Mutating a minibinder against phasin

The target is a phasin from Alphaproteobacteria: MEIPAAFREIAEKSVSQAKETYERMRSAAEEATDVLEDTYATATKGVSDFGLKLIEAARENTNSAFDFATQLMTIKSLSEAVEVSTAHTRKQYEAITAQSKELTAIAQKAAVDAAEPVKERFGKVFKVP

The starting design is a 71-residue minibinder: STWLERLERALDDFREAVREVRRDGGTPERVFRVTAKAAPVVAIAGEDPDSPEAFGAITEVLAAVQSLLAN

Predicted starting complex, target first:
């Protein structure tokens, strides 16, 4: 079964929008990085490191969406569209899971590093009784 | 406070920071606040990583950041 012309047109618009979004996101990520590094140099390094990784994960997800939209432009049937969409969903679930593990490690390290002297000090002082 | 109550409070703080950027623009202070409020959400979610609420919270943070960067 041939792909309807309307579906192909929607896929083409989706790719164009994804490309514009990707380029806009890349520029915004650079600007946000400069802001985190320059304006809040006195902020804890943990928050800055977390923010940079967060932006990187968001960029990766946008790249994946762009790749998915591009794949949709090359499909020739509805069954192929379902197959591509299913594969993208699995890939995206795996990507978010991996991103979550990385972000959690950075966020918990940032909290531990910032709180470690206080947390260790409180634990020793308040456990004396 | 329960783990879920802590997560919901952190999410509310994050959502407020995001709303400020959407409403008033992304000044350096507002961008930093979004980042600073996202970290507790992710840290609390990571305490119970297998829960659907943890995955949902991470997804919400990522989607919000993607939305802000796209604008």
């Amino acid at each position: 079964m041939e792909i309807p012309a309307a579906f192909r047109e929607i896929a083409e618009k989706s790719v164009s929008q994804a490309k514009e979004t990707y380029e806009r996101m890349r520029s915004a990520a650079e600007e946000a990085t400069d802001v985190l590094e320059d304006t809040y140099a006195t902020a804890t390094k943990g928050v800055s490191d977390f923010g940079l990784k967060l932006i990187e994960a968001a960029r990766e997800n946008t790249n994946s969406a762009f790749d998915f939209a591009t794949q949709l432009m090359t499909i020739k049937s509805l069954s192929e569209a379902v197959e591509v969409s299913t594969a993208h969903t699995r890939k995206q679930y795996e990507a978010i899971t991996a991103q979550s593990k990385e972000l959690t490690a950075i966020a918990q390290k940032a909290a531990v590093d910032a709180a470690e002297p206080v947390k260790e000090r409180f634990g020793k002082v308040f456990k004396v009784p | 406070s329960t783990w879920l109550e802590r997560l919901e409070r952190a999410l509310d703080d994050f959502r407020e920071a995001v709303r400020e950027v959407r409403r008033d623009g992304g000044t350096p202070e507002r961008v930093f606040r979004v980042t600073a409020k996202a970290a507790p959400v992710v840290a609390i979610a990571g305490e119970d990583p297998d829960s659907p609420e943890a995955f949902g919270a991470i997804t919400e943070v990522l989607a919000a950041v993607q939305s802000l960067l796209a604008n």

The binder lays its second and third helices across a largely helical, hydrophobic site. Helix 2 meets target V35, V47, F50 and L103, while helix 3 meets target M25, L54, Y93 and I96, along with the polar target residues N61 and S100. Every structure and outcome here comes from computation, with nothing measured at the bench.

Each design is made from and compared with the parent, the best design so far. Residues belong to the binder unless marked as the target's.

In helix 2, A38 rests against target F50; in helix 3, I58 touches target S100. How will A38R+I58V affect complex formation?

Result: Complex formation is predicted to be strongly disfavoured, and no reliable binding position emerges. Arginine may be too long and too charged to sit beside that aromatic ring, though either mutation could be responsible.

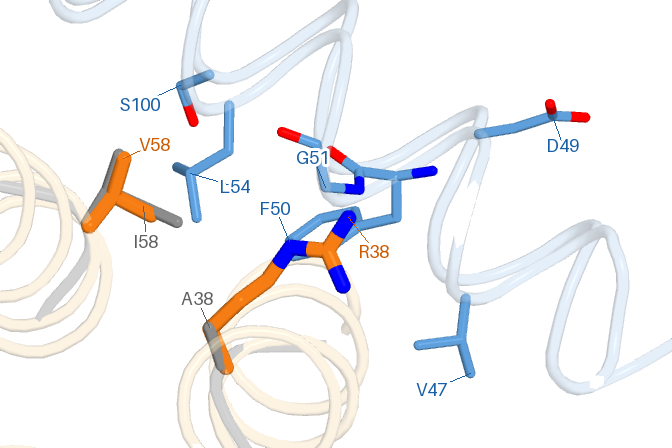
A38R+I58V overlaid on the parent's pose near target F50, L54 and S100, with old side chains gray, new ones orange and target residues blue. Here and below, any dashes link polar atoms that lie close in one sampled model; some don't hold up in repeat predictions, and the text doesn't count them.

A38 contacts target F50, and V65 contacts target L54. Good or bad for binding: A38Y+V65W?

Result: Very bad, by prediction, with the binder's placement left uncertain. Two large rings may overfill the space between the helices, however well their chemistry matches.

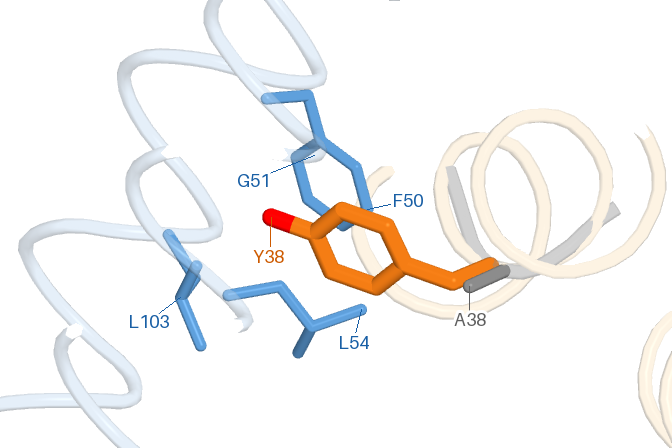
A38Y overlaid on the parent's pose beside target F50, G51, L54 and L103.

V42 nestles among target F50, L103 and T104, while L62 meets target I96. Would V42W+L62F make binding worse or better?

Result: Far worse in the prediction, which settles on no convincing complex. The rigid rings may fit poorly where branched side chains sat.

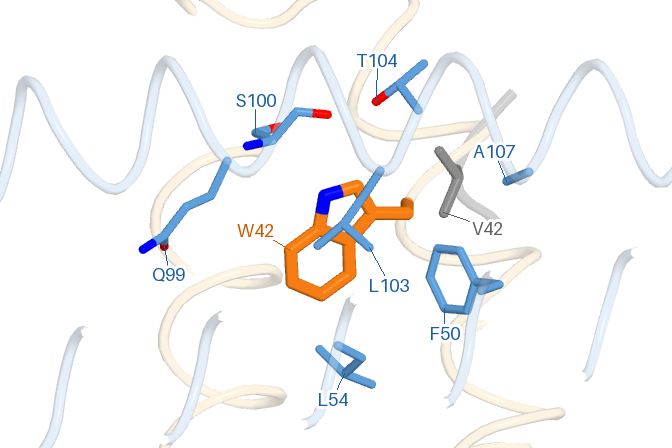
V42W among target F50, L103 and T104.

V42 has those same neighbours, and V61 leans on target L54. What does V42I+V61A do to affinity?

Result: Predicted affinity falls sharply, with no dependable arrangement to inspect. Alanine may leave target L54 poorly covered, or isoleucine may be an awkward shape at 42.

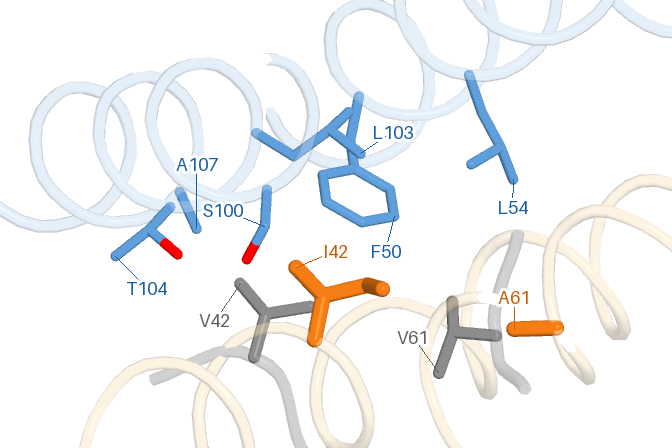
V42I+V61A near target F50, L54 and L103.

P28 touches target V35 and T39. Q66 lies against target M25 and A58 and hydrogen-bonds to target N61. What outcome do you predict for P28R+Q66E?

Result: Complex formation is predicted to be favoured, and this design becomes the parent. R28 retains contact with target V35 and forms a salt bridge with target D38. E66 sits against target A58 and N61, keeping the hydrogen bond. The new charge pair may help, as may a carboxylate accepting a bond from asparagine, but their contributions cannot be separated.

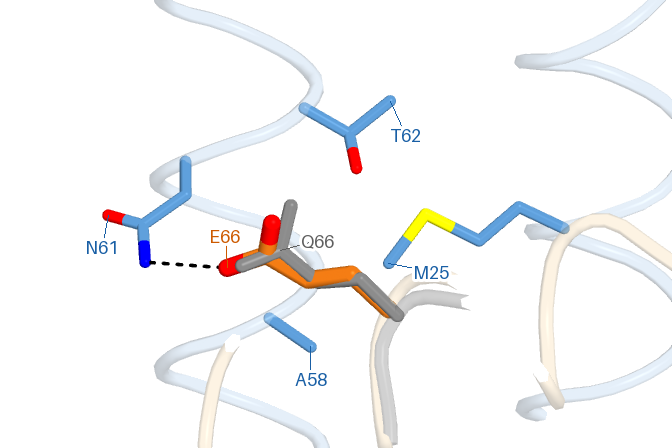
Q66E beside target M25, A58 and N61.

T35 lies over target V47 and G51, close to where A38 meets target F50. Is T35Y+A38E good or bad for binding?

Result: Predicted to be very bad, with no trustworthy placement. Burying glutamate against a hydrophobic ring is probably costly, and tyrosine may add crowding.

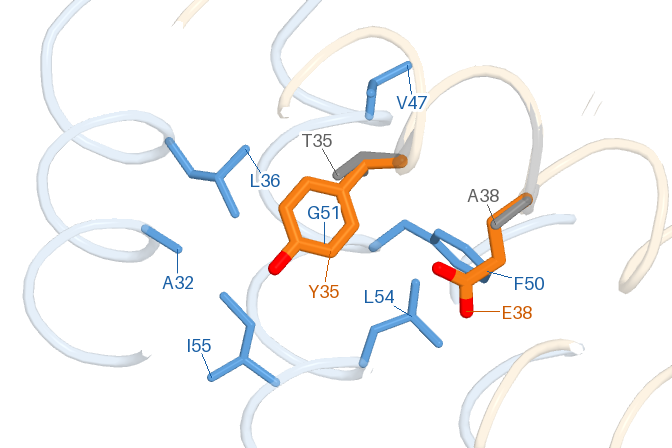
T35Y+A38E overlaid on the parent's pose near target V47, F50 and G51.

Take T35 again, on target V47 and G51, together with V42, on target F50, L103 and T104. Hypothetically, would T35L+V42Y bind worse or better?

Result: Neither, by prediction, so the parent stays. L35 touches target G51 and I55. Y42 reaches target F50, L54, S100 and L103, with a backbone hydrogen bond to target T104, while A70 loses its backbone bond to target R24. Gains and losses may cancel. Since a ring can fit at 42, size alone seems not to explain the earlier losses involving this position.

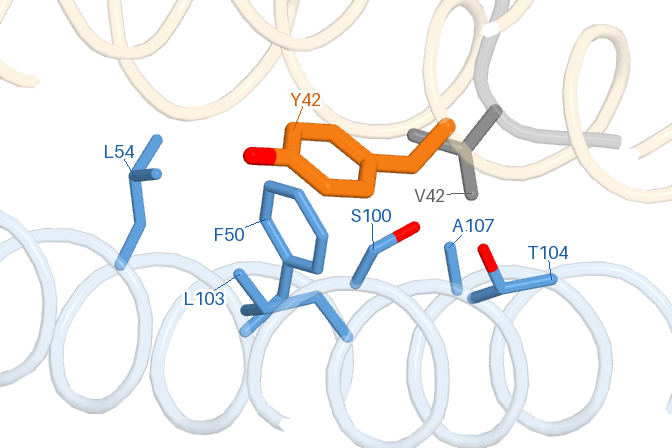
V42Y among target F50, L54, S100, L103 and T104.

F32 covers target T44 and V47, while E66 touches target A58 and bonds to target N61. What does F32W+E66D do to affinity?

Result: It greatly lowers predicted affinity and leaves the complex ill-defined. Aspartate may be too short to keep the hydrogen bond, and tryptophan too broad for its patch.

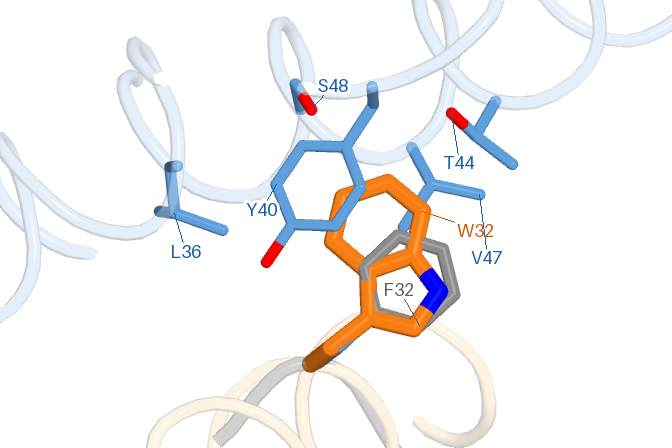
F32W overlaid on the parent's pose near target Y40, T44 and V47.

A38 still faces target F50, and I58 target S100. What do you expect of complex formation with A38R+I58L?

Result: It is predicted to be strongly disfavoured, without a credible docking position. Arginine at 38 has now fared badly alongside two different conservative mutations at 58, making it the likelier cause.

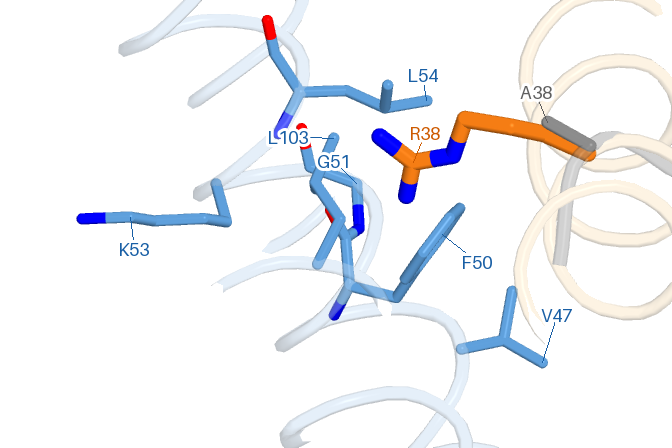
A38R overlaid on the parent's pose beside target F50, K53 and L54.

A36 touches target V47, and L69 rests on target M25 and A28. Good or bad for binding: A36M+L69I?

Result: Bad, as modelled. M36 finds no new partner, and I69 only grazes target M25, I55 and A58. V65 gains target A58, but T35 loses target V47 and A70 loses its backbone bond to target R24. Isoleucine branches closer to the backbone than leucine does, which may loosen this end of the interface.

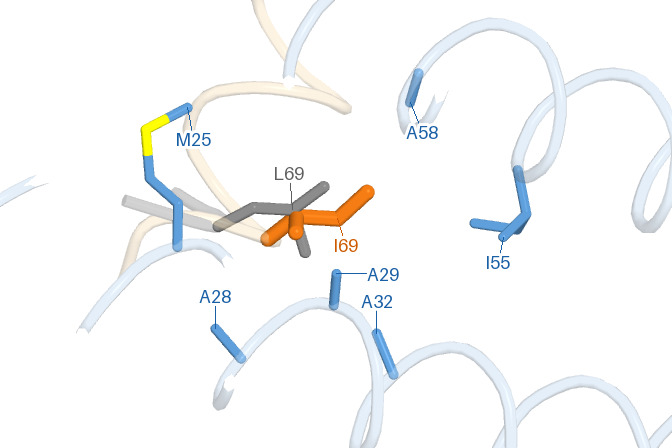
L69I near target M25, A28, I55 and A58.

A54 has no steady partner, while I58, a turn further along helix 3, touches target S100. Would A54L+I58T make binding worse or better?

Result: Better, by prediction, and both mutations pass into the new parent. L54 reaches target S100, and T58 touches target I96 and S100. Elsewhere, L62 gains target Q99 and E66 gains target M25. Enlarging one side chain while shrinking its neighbour may let the whole helix settle more closely.

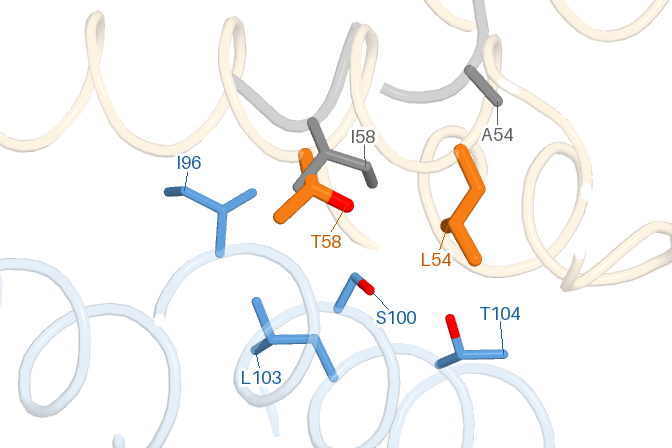
A54L+I58T beside target I96, S100, L103 and T104.

F32 now contacts target Y40, T44 and V47. E66 contacts target M25, A58 and N61, hydrogen-bonding to the last. What does F32Y+E66L do to affinity?

Result: It lowers predicted affinity. Y32 keeps only target V47, L66 merely brushes target A58 and T62, and L62 loses target Q99. Leucine's side chain cannot hydrogen-bond, and the added hydroxyl at 32 may displace the ring.

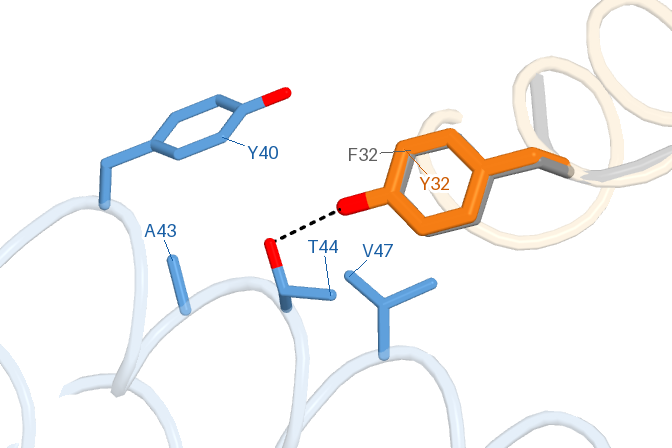
F32Y beside target Y40, T44 and V47.

A39 sits against target F50, and L69 against target M25 and A28. Can you predict the effect of A39L+L69M?

Result: Complex formation is predicted to be about unchanged, and the parent is kept. L39 spans target V47, F50 and A107, while M69 shifts to target A58. R28 loses target V35 and E66 loses target M25, perhaps offsetting the extra hydrophobic contact at 39.

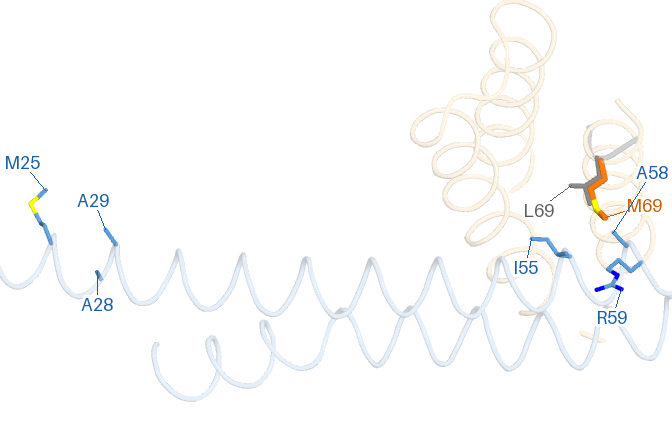
L69M near target M25, A28 and A58.

In this parent R28 lies along target V35 and T39, and A39 meets target F50. Is R28K+A39R good or bad for binding?

Result: Very bad in the prediction, and the binder docks differently. R39 touches target T33 and forms salt bridges with target D34 and E37, while K28 skims target Y40 and A41. Arginine probably suits that acidic patch more than the hydrophobic one, but the new charge pairs apparently cannot replace the original fit.

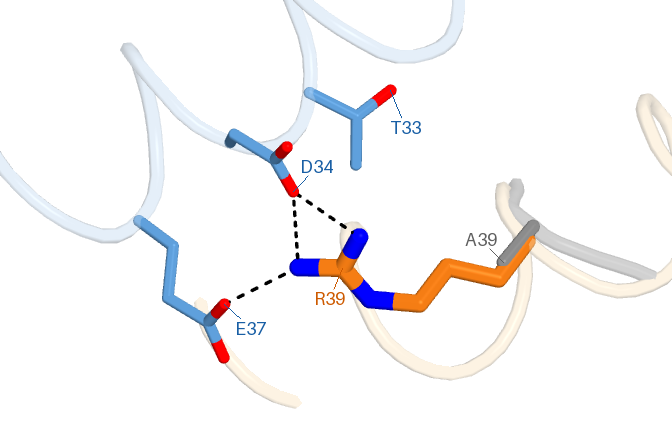
A39R near target T33, D34 and E37, with the parent overlaid on the new pose.

R28 contacts target V35 and T39. Further along helix 2, A43 touches target A107 and makes a backbone hydrogen bond to target Q108. Hypothetically, is R28Y+A43I worse or better at binding?

Result: Predicted to be far worse. Y28 finds no lasting contact, and I43 touches target A107 and Q108 without the bond. V42 trades packing against target T104 for a backbone bond, V61 loses target L54, and E66 loses target M25. Losing a hold at one end of helix 2 and adding bulk at the other may tilt the binder.

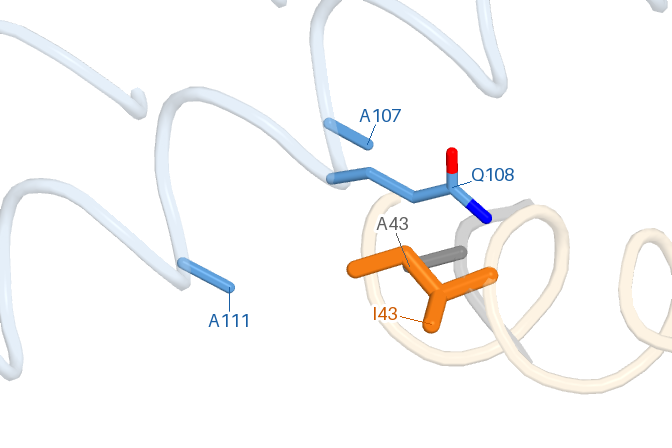
A43I beside target A107, Q108 and A111.

E66 touches target M25, A58 and N61, with its hydrogen bond intact, while A70 only just reaches target T21 and R24. What happens to affinity with E66Q+A70D?

Result: Predicted affinity drops. Q66 keeps target M25, A58 and the bond to target N61, though with less packing there, and D70 makes a backbone hydrogen bond to target R24. These contacts do not readily explain the loss.

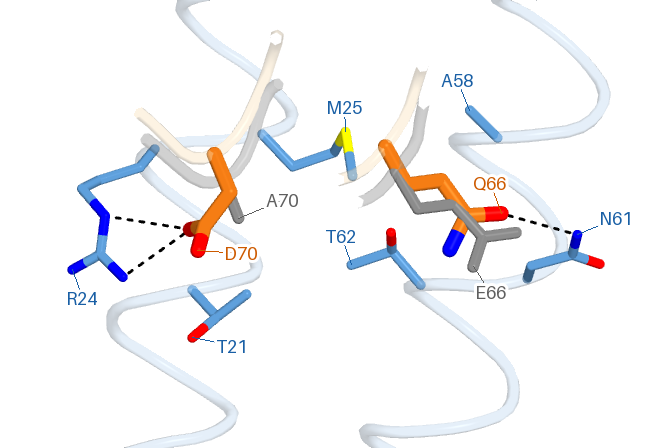
E66Q+A70D near target R24, M25, A58 and N61.

E47 lightly contacts target Q108, and F55 lies against target Y93 and I96. How will E47D+F55I affect complex formation?

Result: It is predicted to be essentially unaffected, so the parent remains. D47 hydrogen-bonds to target Q108 and T58 to target S100, while I55 makes only glancing contact with target I96, T97 and S100. The polar gains may compensate for the lost aromatic packing.

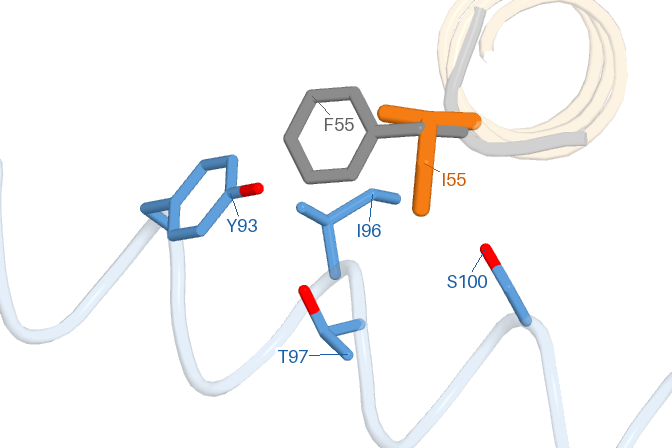
F55I near target Y93, I96, T97 and S100.

F32 covers target Y40, T44 and V47, and T58 meets target I96 and S100. Good or bad for binding: F32L+T58M?

Result: Bad, by prediction. L32 moves to target V35, L36 and T39, and M58 touches target S100 and L103. V42 gains target A107, but T35 and A36 lose target V47, and L62 loses target Q99. Uncovering target V47 is a plausible cost, and the longer methionine may also unseat helix 3.

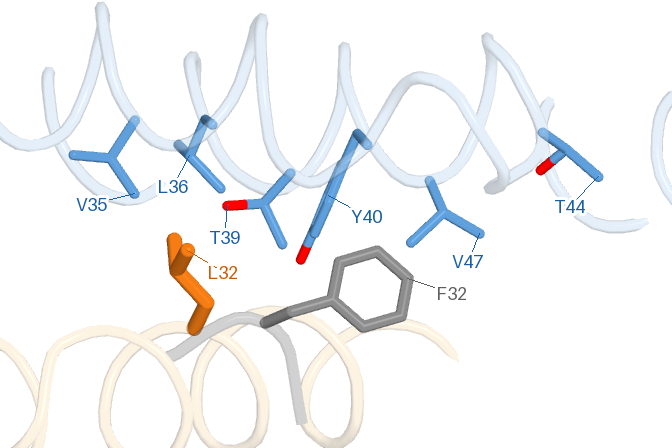
F32L among target V35, L36, T39, Y40 and V47.

F55 rests on target Y93 and I96, while E66 touches target M25 and A58 and bonds to target N61. Would F55V+E66L make binding worse or better?

Result: Worse, as modelled. V55 keeps only target Y93, L66 keeps only target M25, and L62 loses target Q99. Reduced packing at 55, this time with a hydrogen bond lost and none gained, probably accounts for the decline.

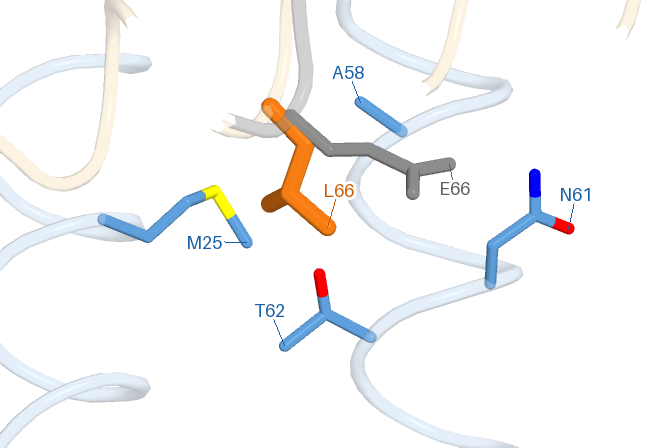
E66L beside target M25, A58 and N61.

The best design overall carries P28R+A54L+I58T+Q66E and is predicted to bind far better than the start: STWLERLERALDDFREAVREVRRDGGTRERVFRVTAKAAPVVAIAGEDPDSPELFGATTEVLAAVESLLAN

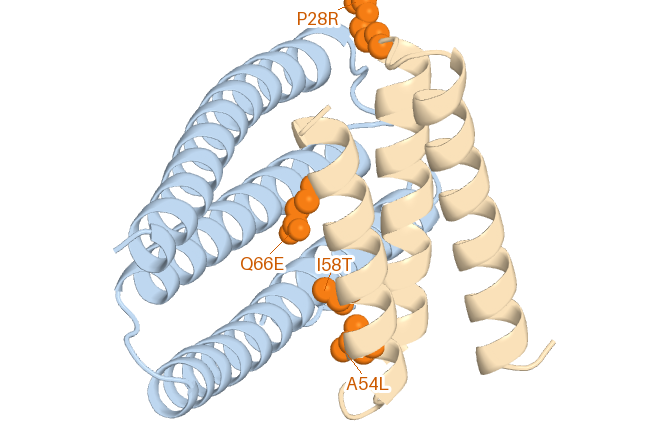
The whole final complex, with the target pale blue, the binder pale orange and side chains that differ from the start as orange spheres.

What, then, does this target want? Because the mutations come in pairs, preferences at single positions are inferences. On helix 2, the predictions favour an uncharged face over target V47 and F50: phenylalanine at 32, alanine at 38 and 43, and hydrophobic residues at 39 and 42. Leucine at 35 or 39 and tyrosine at 42 are tolerated in their pairings, without gain. At the edge, arginine at 28 appears to suit target V35 and T39, although its salt bridge is absent from the best design.

On helix 3, the predictions favour leucine at 54 with the smaller threonine at 58 against target S100, and glutamate at 66 bonding to target N61. F55, V61, L62 and L69 supply hydrophobic packing along the way.

The predictions argue against bulk or charge at 38, arginine at 39, and replacing F32 or E66. They favour contacts that add to the existing fit, since a new salt bridge or a larger side chain brings little when the helices lose their hold elsewhere.